# Reading a nanobody interface on a DUF4158 protein

The surface this nanobody covers, on a DUF4158 domain-containing protein from Actinomycetes, is built from helices and their adjoining loops. It offers an acidic stretch near the N-terminus, several hydrophobic side chains and a few lysines.

Target sequence: MARTIDEDELIEHWSLAGAELTLLAGKRGPTKLACALLLKFHQRHGQFPRGRTDLPDDAVEFVAKVVKVPAADLALYSWEGRTFE

Starting nanobody: QVQLVESGGGLVQAGGSLRLSCAASRRYSNLNAMAWFRQAPGKEREFVAKINLLSGTTTYGDSVKGRFTISRDKGKNTVYLQMDSLKPEDTAVYYCAADLGDDIFTGEEDWMYWGQGTQVTVSS

Predicted structure:
């Protein structure tokens, strides 16, 4: 099995500050989940993910809990089809 | 790991008061909300009160409104539940809950972290 990200690392790098939650307040469902992941990935790496495979499964599950959107909804928001569609 | 520790439970006579506290084991800057739930024997876990740790906004369940007050220790991940005018119906295990999200819901499935609970018993 793949190694899990430590919970303290998840909280440090993948949780949302109050201002970040405010930025996402108008979004729902797959869009809210995707935007949260893009924000935190960009903060950590200085660039956006190239696609879903750049996003660790543990991070997706964690952020899904934070924004109250099922993690499976991310499939409805493909990085390859994002914004260019 | 976010660990929540409740204290202040006990036995009290009807009409009395009790104060519960709940502290996170350490401070987390992105812990955005805390709440109290309760569960009486044979019943589902019931929302009691919640507080947004950023704004201070509070919400109460209908059965406790006007009698219970949730508050926080500003700058810390510690909340209190002041319980006044206690009734035998308030007898339950009281659970502290905490969450990292901005969506402050009253359902137990919406809260990420839970304490082990503290017993409150109100005798008639």
């Amino acid at each position: 099995m793949a190694r899990t990200i430590d919970e303290d690392e998840l909280i440090e790098h993948w949780s949302l500050a109050g201002a970040e939650l405010t930025l996402l307040a108008g979004k729902r469902g797959p869009t809210k989940l995707a935007c949260a992941l893009l924000l935190k990935f960009h903060q950590r790496h200085g660039q956006f993910p190239r696609g879903r495979t750049d996003l660790p499964d543990d991070a997706v599950e964690f952020v899904a809990k934070v924004v109250k959107v099922p993690a499976a909804d991310l499939a409805l928001y493909s990085w390859e089809g994002r914004t260019f569609e | 790991q976010v660990q929540l520790v409740e204290s202040g439970g006990g036995l009290v006579q009807a009409g009395g008061s009790l104060r519960l506290s709940c502290a996170a084991s350490r401070r987390y800057s992105n812990l955005n909300a805390m709440a109290w739930f309760r569960q009486a024997p044979g019943k589902e876990r019931e929302f009691v009160a919640k507080i947004n740790l950023l704004s201070g906004t509070t919400t109460y369940g209908d059965s406790v409104k006007g009698r219970f007050t949730i508050s926080r220790d500003k700058g810390k991940n510690t909340v209190y539940l002041q319980m006044d005018s206690l009734k035998p119906e308030d007898t339950a295990v009281y659970y502290c809950a905490a969450d990292l999200g901005d969506d402050i819901f009253t359902g137990e499935e919406d809260w990420m972290y839970w304490g082990q609970g503290t017993q409150v018993t109100v005798s008639s």

Numbering is sequential along each chain and follows no antibody scheme. At the start, the binder's CDR1 loop meets target D8, I11, S15, L16 and L21, while CDR3 reaches target E7, L21, K32, F62, K65, V66 and K68. Each round mutates the baseline, the best design so far, and is compared with it. All structures and interface effects here are computed, not measured.

## The loops around target L21

Round 1 introduces D102P/D103Y, and predicted binding is essentially unchanged. The binder's aspartates give up their salt bridges to target K32. P102 still rests against target L21, Y103 finds no stable partner, and binder N32 slips off L21. The bridges appear dispensable, unless the new residues compensate for them. The baseline stays.

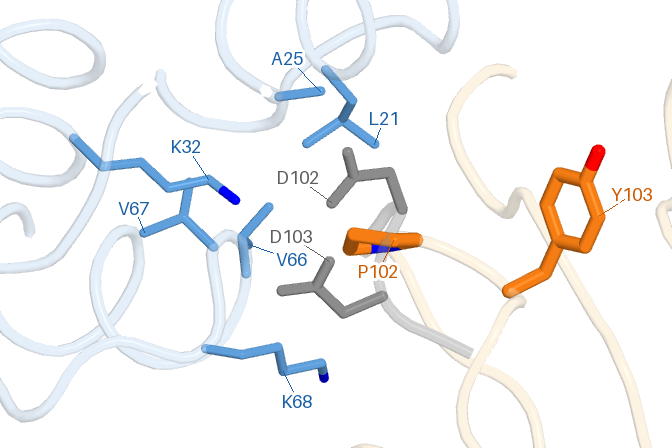
D102P/D103Y near target L21 and K32, with old side chains in gray, new ones in orange and target residues in blue. Only one of the repeated predictions is pictured each time, with dashes for its possible hydrogen bonds; the discussion ignores those that don't recur across predictions.

In round 2, N32H/Y113V gives a poorer predicted binder and is dropped. In the baseline, binder N32 touches target L21, while Y113 lies against target E7 and hydrogen-bonds to it. Valine cannot supply that side-chain bond, but the variant has no reliable placement on the target, so neither mutation can be singled out.

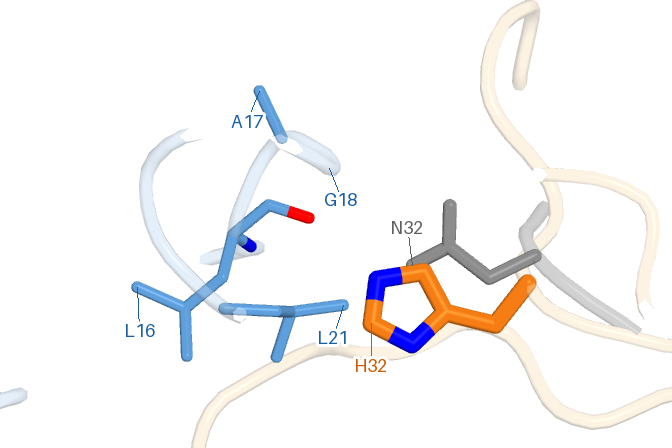
N32H near target L16 and L21, with the variant laid onto the earlier design's pose.

With G101L/Y113H in round 3, computed binding goes down sharply. Binder G101 only grazes target L21 and V66. Leucine there may restrict the loop, and histidine may not reproduce tyrosine's hold on target E7. The modelled complex is too uncertain to separate these ideas, and the pair is discarded.

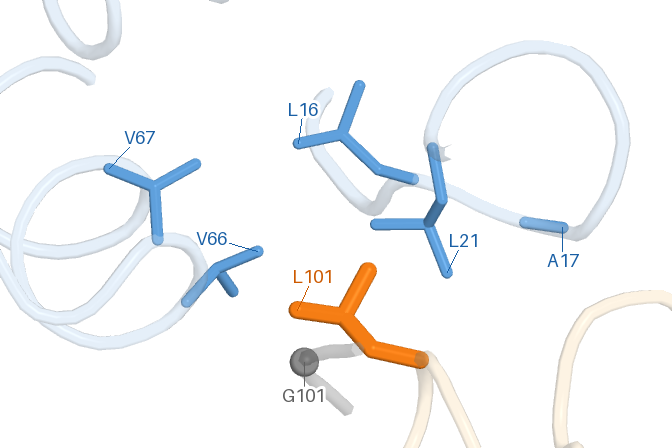
G101L with target L21, V66 and V67.

Round 4 makes the single mutation N32Q, and predicted binding is improved. The binder residue keeps its contact with target L21 and adds a hydrogen bond to the backbone of target L16. Glutamine carries the same amide as asparagine on a chain one carbon longer, which probably supplies the necessary reach. N32Q enters the baseline.

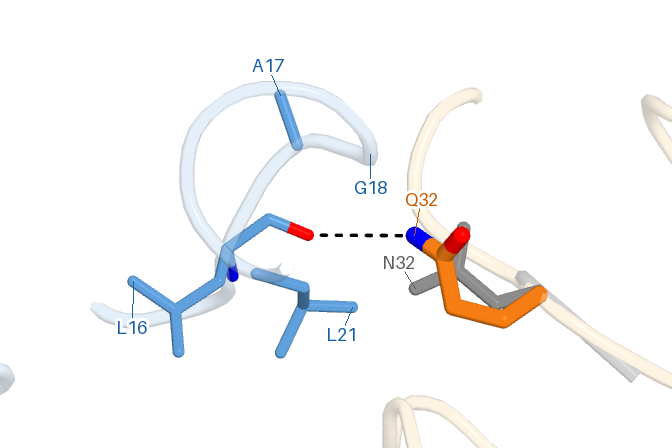
N32Q beside target L16, A17, G18 and L21.

## Charged residues facing target D8, K32 and K68

Round 5 tries R26Y/D110G, and the predicted effect is negative. Binder R26 forms a salt bridge with target D8, whereas tyrosine makes no lasting contact. Binder Y113 also stops packing against target E7. The hydrogen bond from position 110 to target K68 survives because it uses the binder's backbone, so suspicion falls mainly on R26Y. Neither mutation is kept.

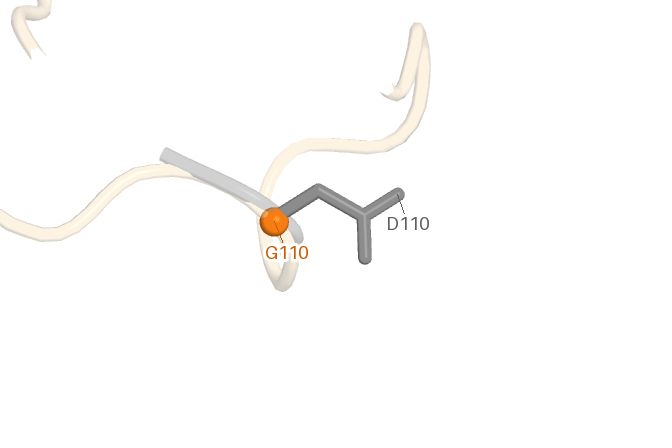
D110G, with no target residue close enough to be drawn.

D102S/Y113I, in round 6, is predicted to diminish binding greatly. It removes the charge that pairs with target K32 and the phenol group that engages target E7. No dependable bound arrangement emerges, so the new contacts are unknown. The baseline holds.

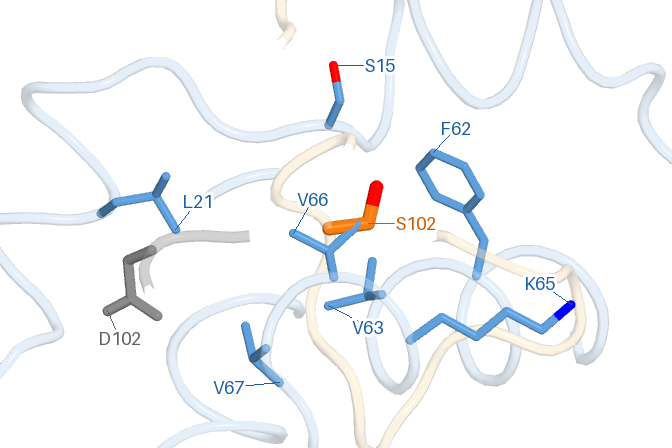
D102S near target L21, F62 and V66, with the variant superimposed on the earlier design's pose.

Round 7 tests D102W alone, and predicted binding is strongly reduced. The aspartate touches target L21 and pairs with target K32, while the tryptophan variant cannot be placed with confidence. Since round 1 loses the same charge without a net penalty, the bulky ring is the likelier problem. The aspartate stays.

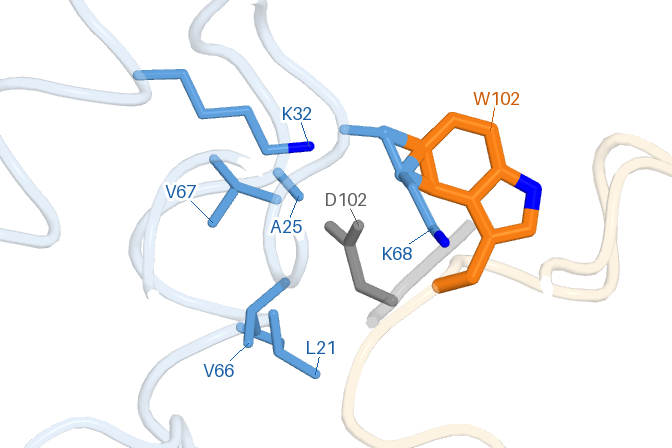
D102W among target L21, K32, V66 and K68.

In round 8, D99N yields a far poorer predicted binder. Binder D99 makes a salt bridge to target K68, which asparagine only brushes. The two side chains are nearly the same size and shape, so this is good evidence that the negative charge matters. D99 is retained.

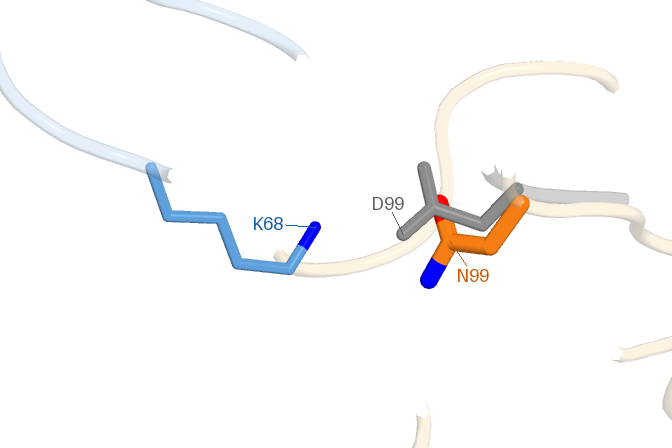
D99N and target K68.

Round 9 combines Y28F/D99N, and computed binding goes down steeply. Phenylalanine preserves the packing on target I11, but the salt bridge to target K68 is again missing. Binder Q1 also loses its backbone hydrogen bond to target D8, and L100 leaves target V66. D99N could account for the result by itself, so we learn little about Y28F. Both are set aside.

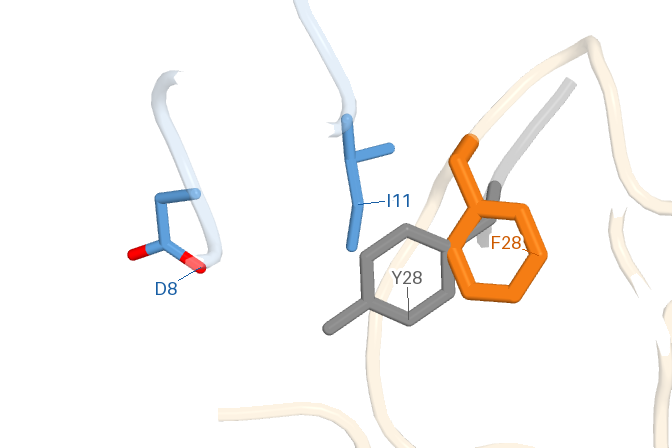
Y28F next to target D8 and I11.

For R26S in round 10, the predicted effect is strongly negative. Serine is short and neutral, and nothing replaces arginine's salt bridge to target D8. This isolates the loss suspected in round 5 and suggests that a long, positive side chain suits this acidic spot. The binder keeps R26.

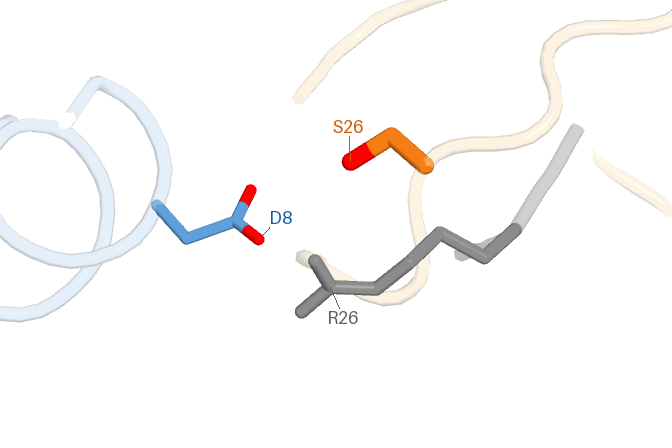
R26S and target D8.

## The surface from target I11 to L21

Round 11 brings S29K/L100F, which is predicted to boost binding. Binder S29 has no consistent partner, but lysine lies along target E12, pairs with its charge and hydrogen-bonds to its backbone. At position 100, leucine's packing on target F62 and V66 gives way to phenylalanine's on target I11.

Other contacts adjust too. Binder N30 gains a hydrogen bond to the backbone of target S15, and a backbone bond from binder V2 to target E7 appears as the one from Q1 to target D8 disappears. The new charge pair is an attractive explanation, but neither mutation is tested alone. Both join the baseline.

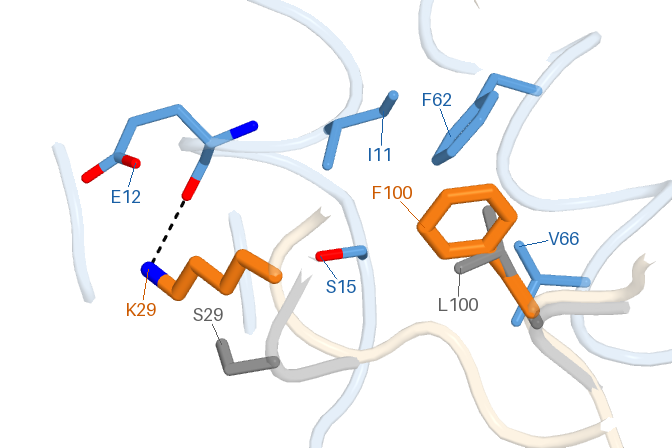
S29K/L100F with target I11, E12, S15, F62 and V66.

With Q32H/G101Y in round 12, predicted binding is reduced. Tyrosine makes far more contact than glycine, settling against target L21, V67 and K68 and hydrogen-bonding to target K32. Binder F100 adds target S15, F62 and V66. However, histidine loses glutamine's bond to target L16 and its contact with L21, and binder K29 loses its salt bridge to target E12. The added packing apparently does not repay these losses, and the baseline stands.

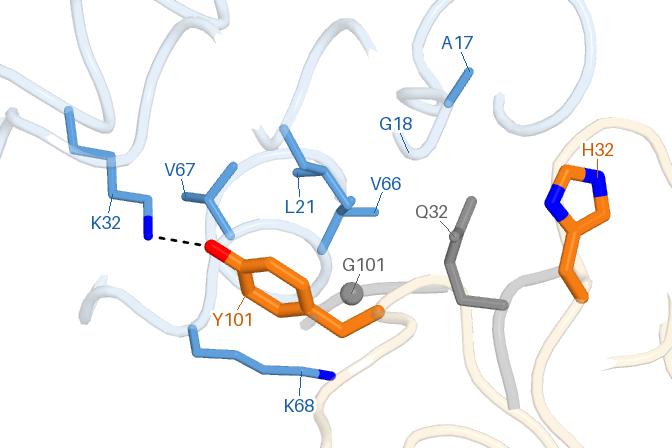
Q32H/G101Y near target L21, K32, V67 and K68.

Round 13 pairs L54F/D102P, and computed binding goes up. In this baseline, binder D102 no longer bridges to target K32 and merely skims target L21, V66 and K68. Proline packs against L21, and binder F100 gains contact with target S15. Proline may also steady the loop by restricting its backbone. Position 54, in CDR2, has no persistent target contact before or after, though an indirect contribution remains possible. Both mutations are carried forward.

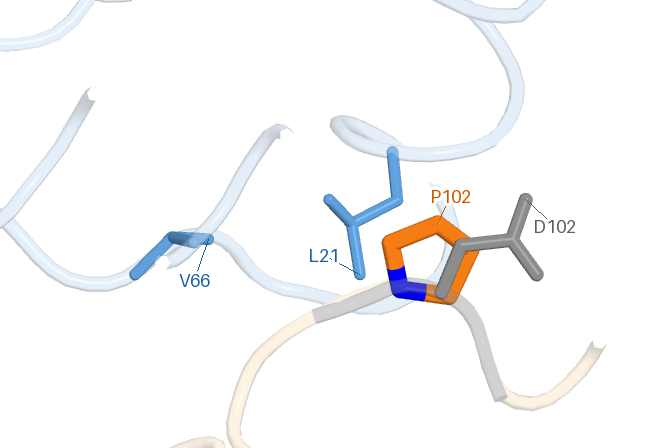
D102P beside target L21 and V66.

## Hydrogen bonds to target E7, S15 and K68

In round 14, D110Y/Y113E makes a much poorer predicted binder. The baseline hydrogen-bonds to target K68 and E7 through these positions, but the variant's placement is too uncertain to show what remains. Glutamate at 113 would face the like charge of target E7, a plausible source of repulsion, and the bulky Y110 may also contribute. The pair is dropped.

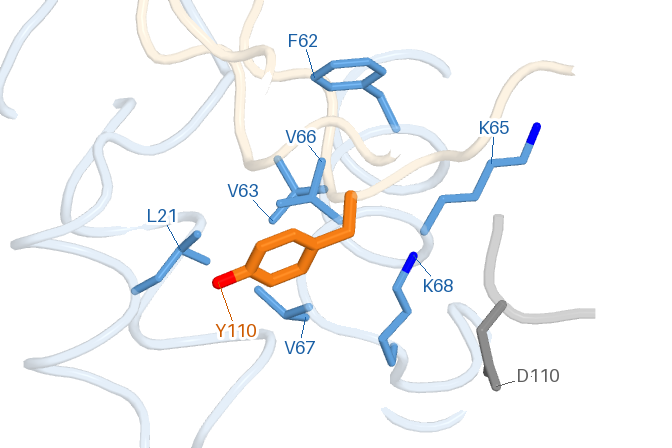
D110Y with target K65, V66 and K68, the variant overlaid on the earlier design's pose.

N30L, in round 15, has a large negative predicted effect. Leucine still touches target S15 and A17, but loses target L16 and cannot make asparagine's hydrogen bonds to the side chain and backbone of S15. Neighbouring binder K29 also lets go of target E12 entirely. The amide therefore seems to position this stretch of CDR1, and N30 stays.

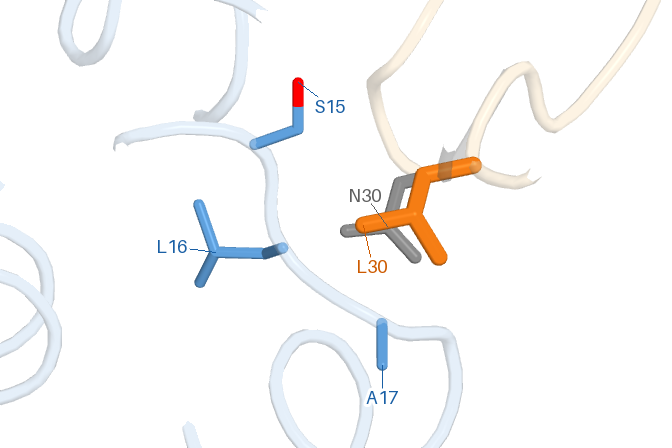
N30L against target S15, L16 and A17.

Round 16 tests D110E, and predicted binding is about the same. The binder's backbone hydrogen bond to target K68 persists, as it does with glycine in round 5. A longer side chain presumably adds little to a main-chain contact. The baseline keeps D110.

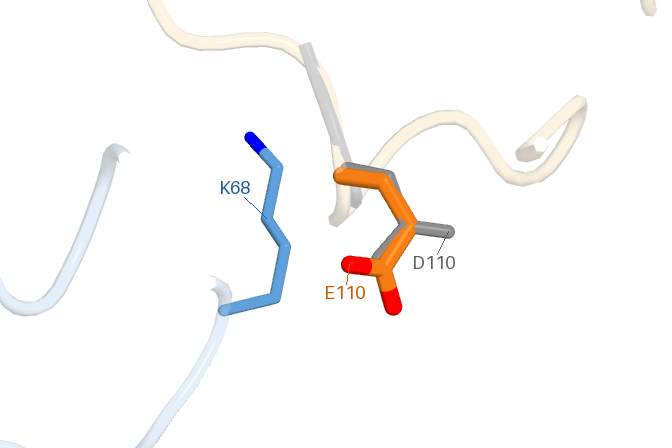
D110E and target K68.

Round 17 makes Y28H/Y113F, and computed binding goes down. Binder Y28 packs against target I11, which the smaller, more polar histidine hardly reaches. F113 still lies against target E7 but lacks the hydroxyl for a hydrogen bond. Binder F100 loses target S15, while Q1 regains its backbone bond to target D8. Either mutation could explain the decline, and neither is adopted.

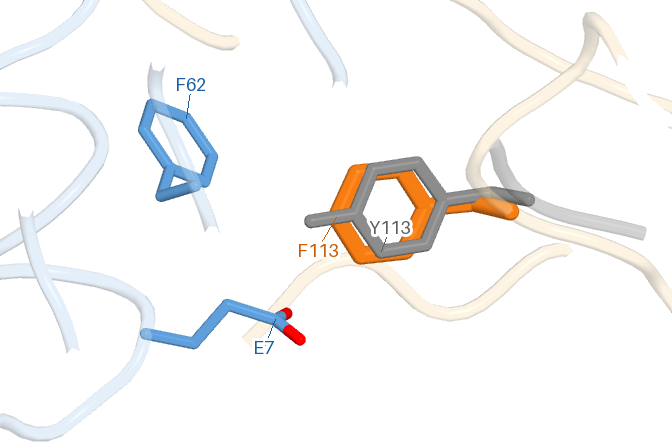
Y113F near target E7 and F62.

## The interface as a whole

The best design is the baseline from round 13, carrying S29K/N32Q/L54F/L100F/D102P. It is a far better predicted binder than the starting nanobody, and its interface is modelled with confidence.

Final nanobody: QVQLVESGGGLVQAGGSLRLSCAASRRYKNLQAMAWFRQAPGKEREFVAKINLFSGTTTYGDSVKGRFTISRDKGKNTVYLQMDSLKPEDTAVYYCAADFGPDIFTGEEDWMYWGQGTQVTVSS

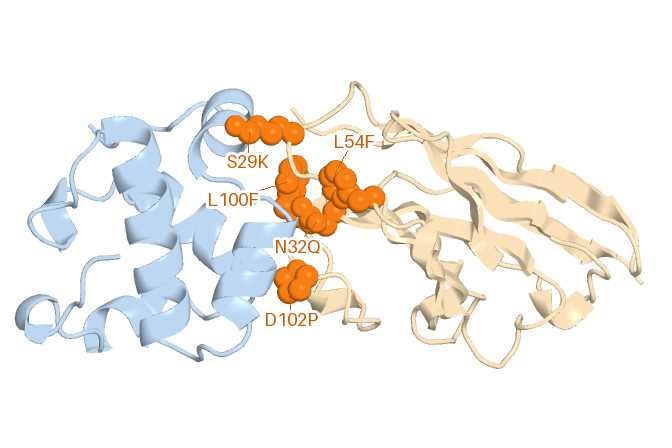
The whole final complex, with the target in pale blue, the binder in pale orange and side chains that differ from the start as orange spheres.

The predictions favor matching the target's charges, with binder R26 opposite target D8 and binder D99 opposite target K68. Single mutations support both. Binder K29 opposite target E12 fits the same pattern, although it shares its credit with F100. Along the target's S15 and L16 loop, the predictions favor amides of suitable reach: asparagine at binder position 30 and glutamine at 32.

For packing, the favored design places the aromatic rings of Y28 and F100 on target I11, compact P102 on target L21, F105 on target K68, and the flexible, hydrophobic M112 across target F62, K65 and V66. Tyrosine at 113 offers target E7 both a ring and a hydroxyl. Every variant that replaces it is a poorer predicted binder, though each also carries a second mutation.

The predictions argue most clearly against removing the binder's charge at 26 or 99, exchanging the amide at 30 for leucine, and placing tryptophan at 102. They also caution against gaining extra packing at the expense of CDR1's hydrogen bonds and salt bridges.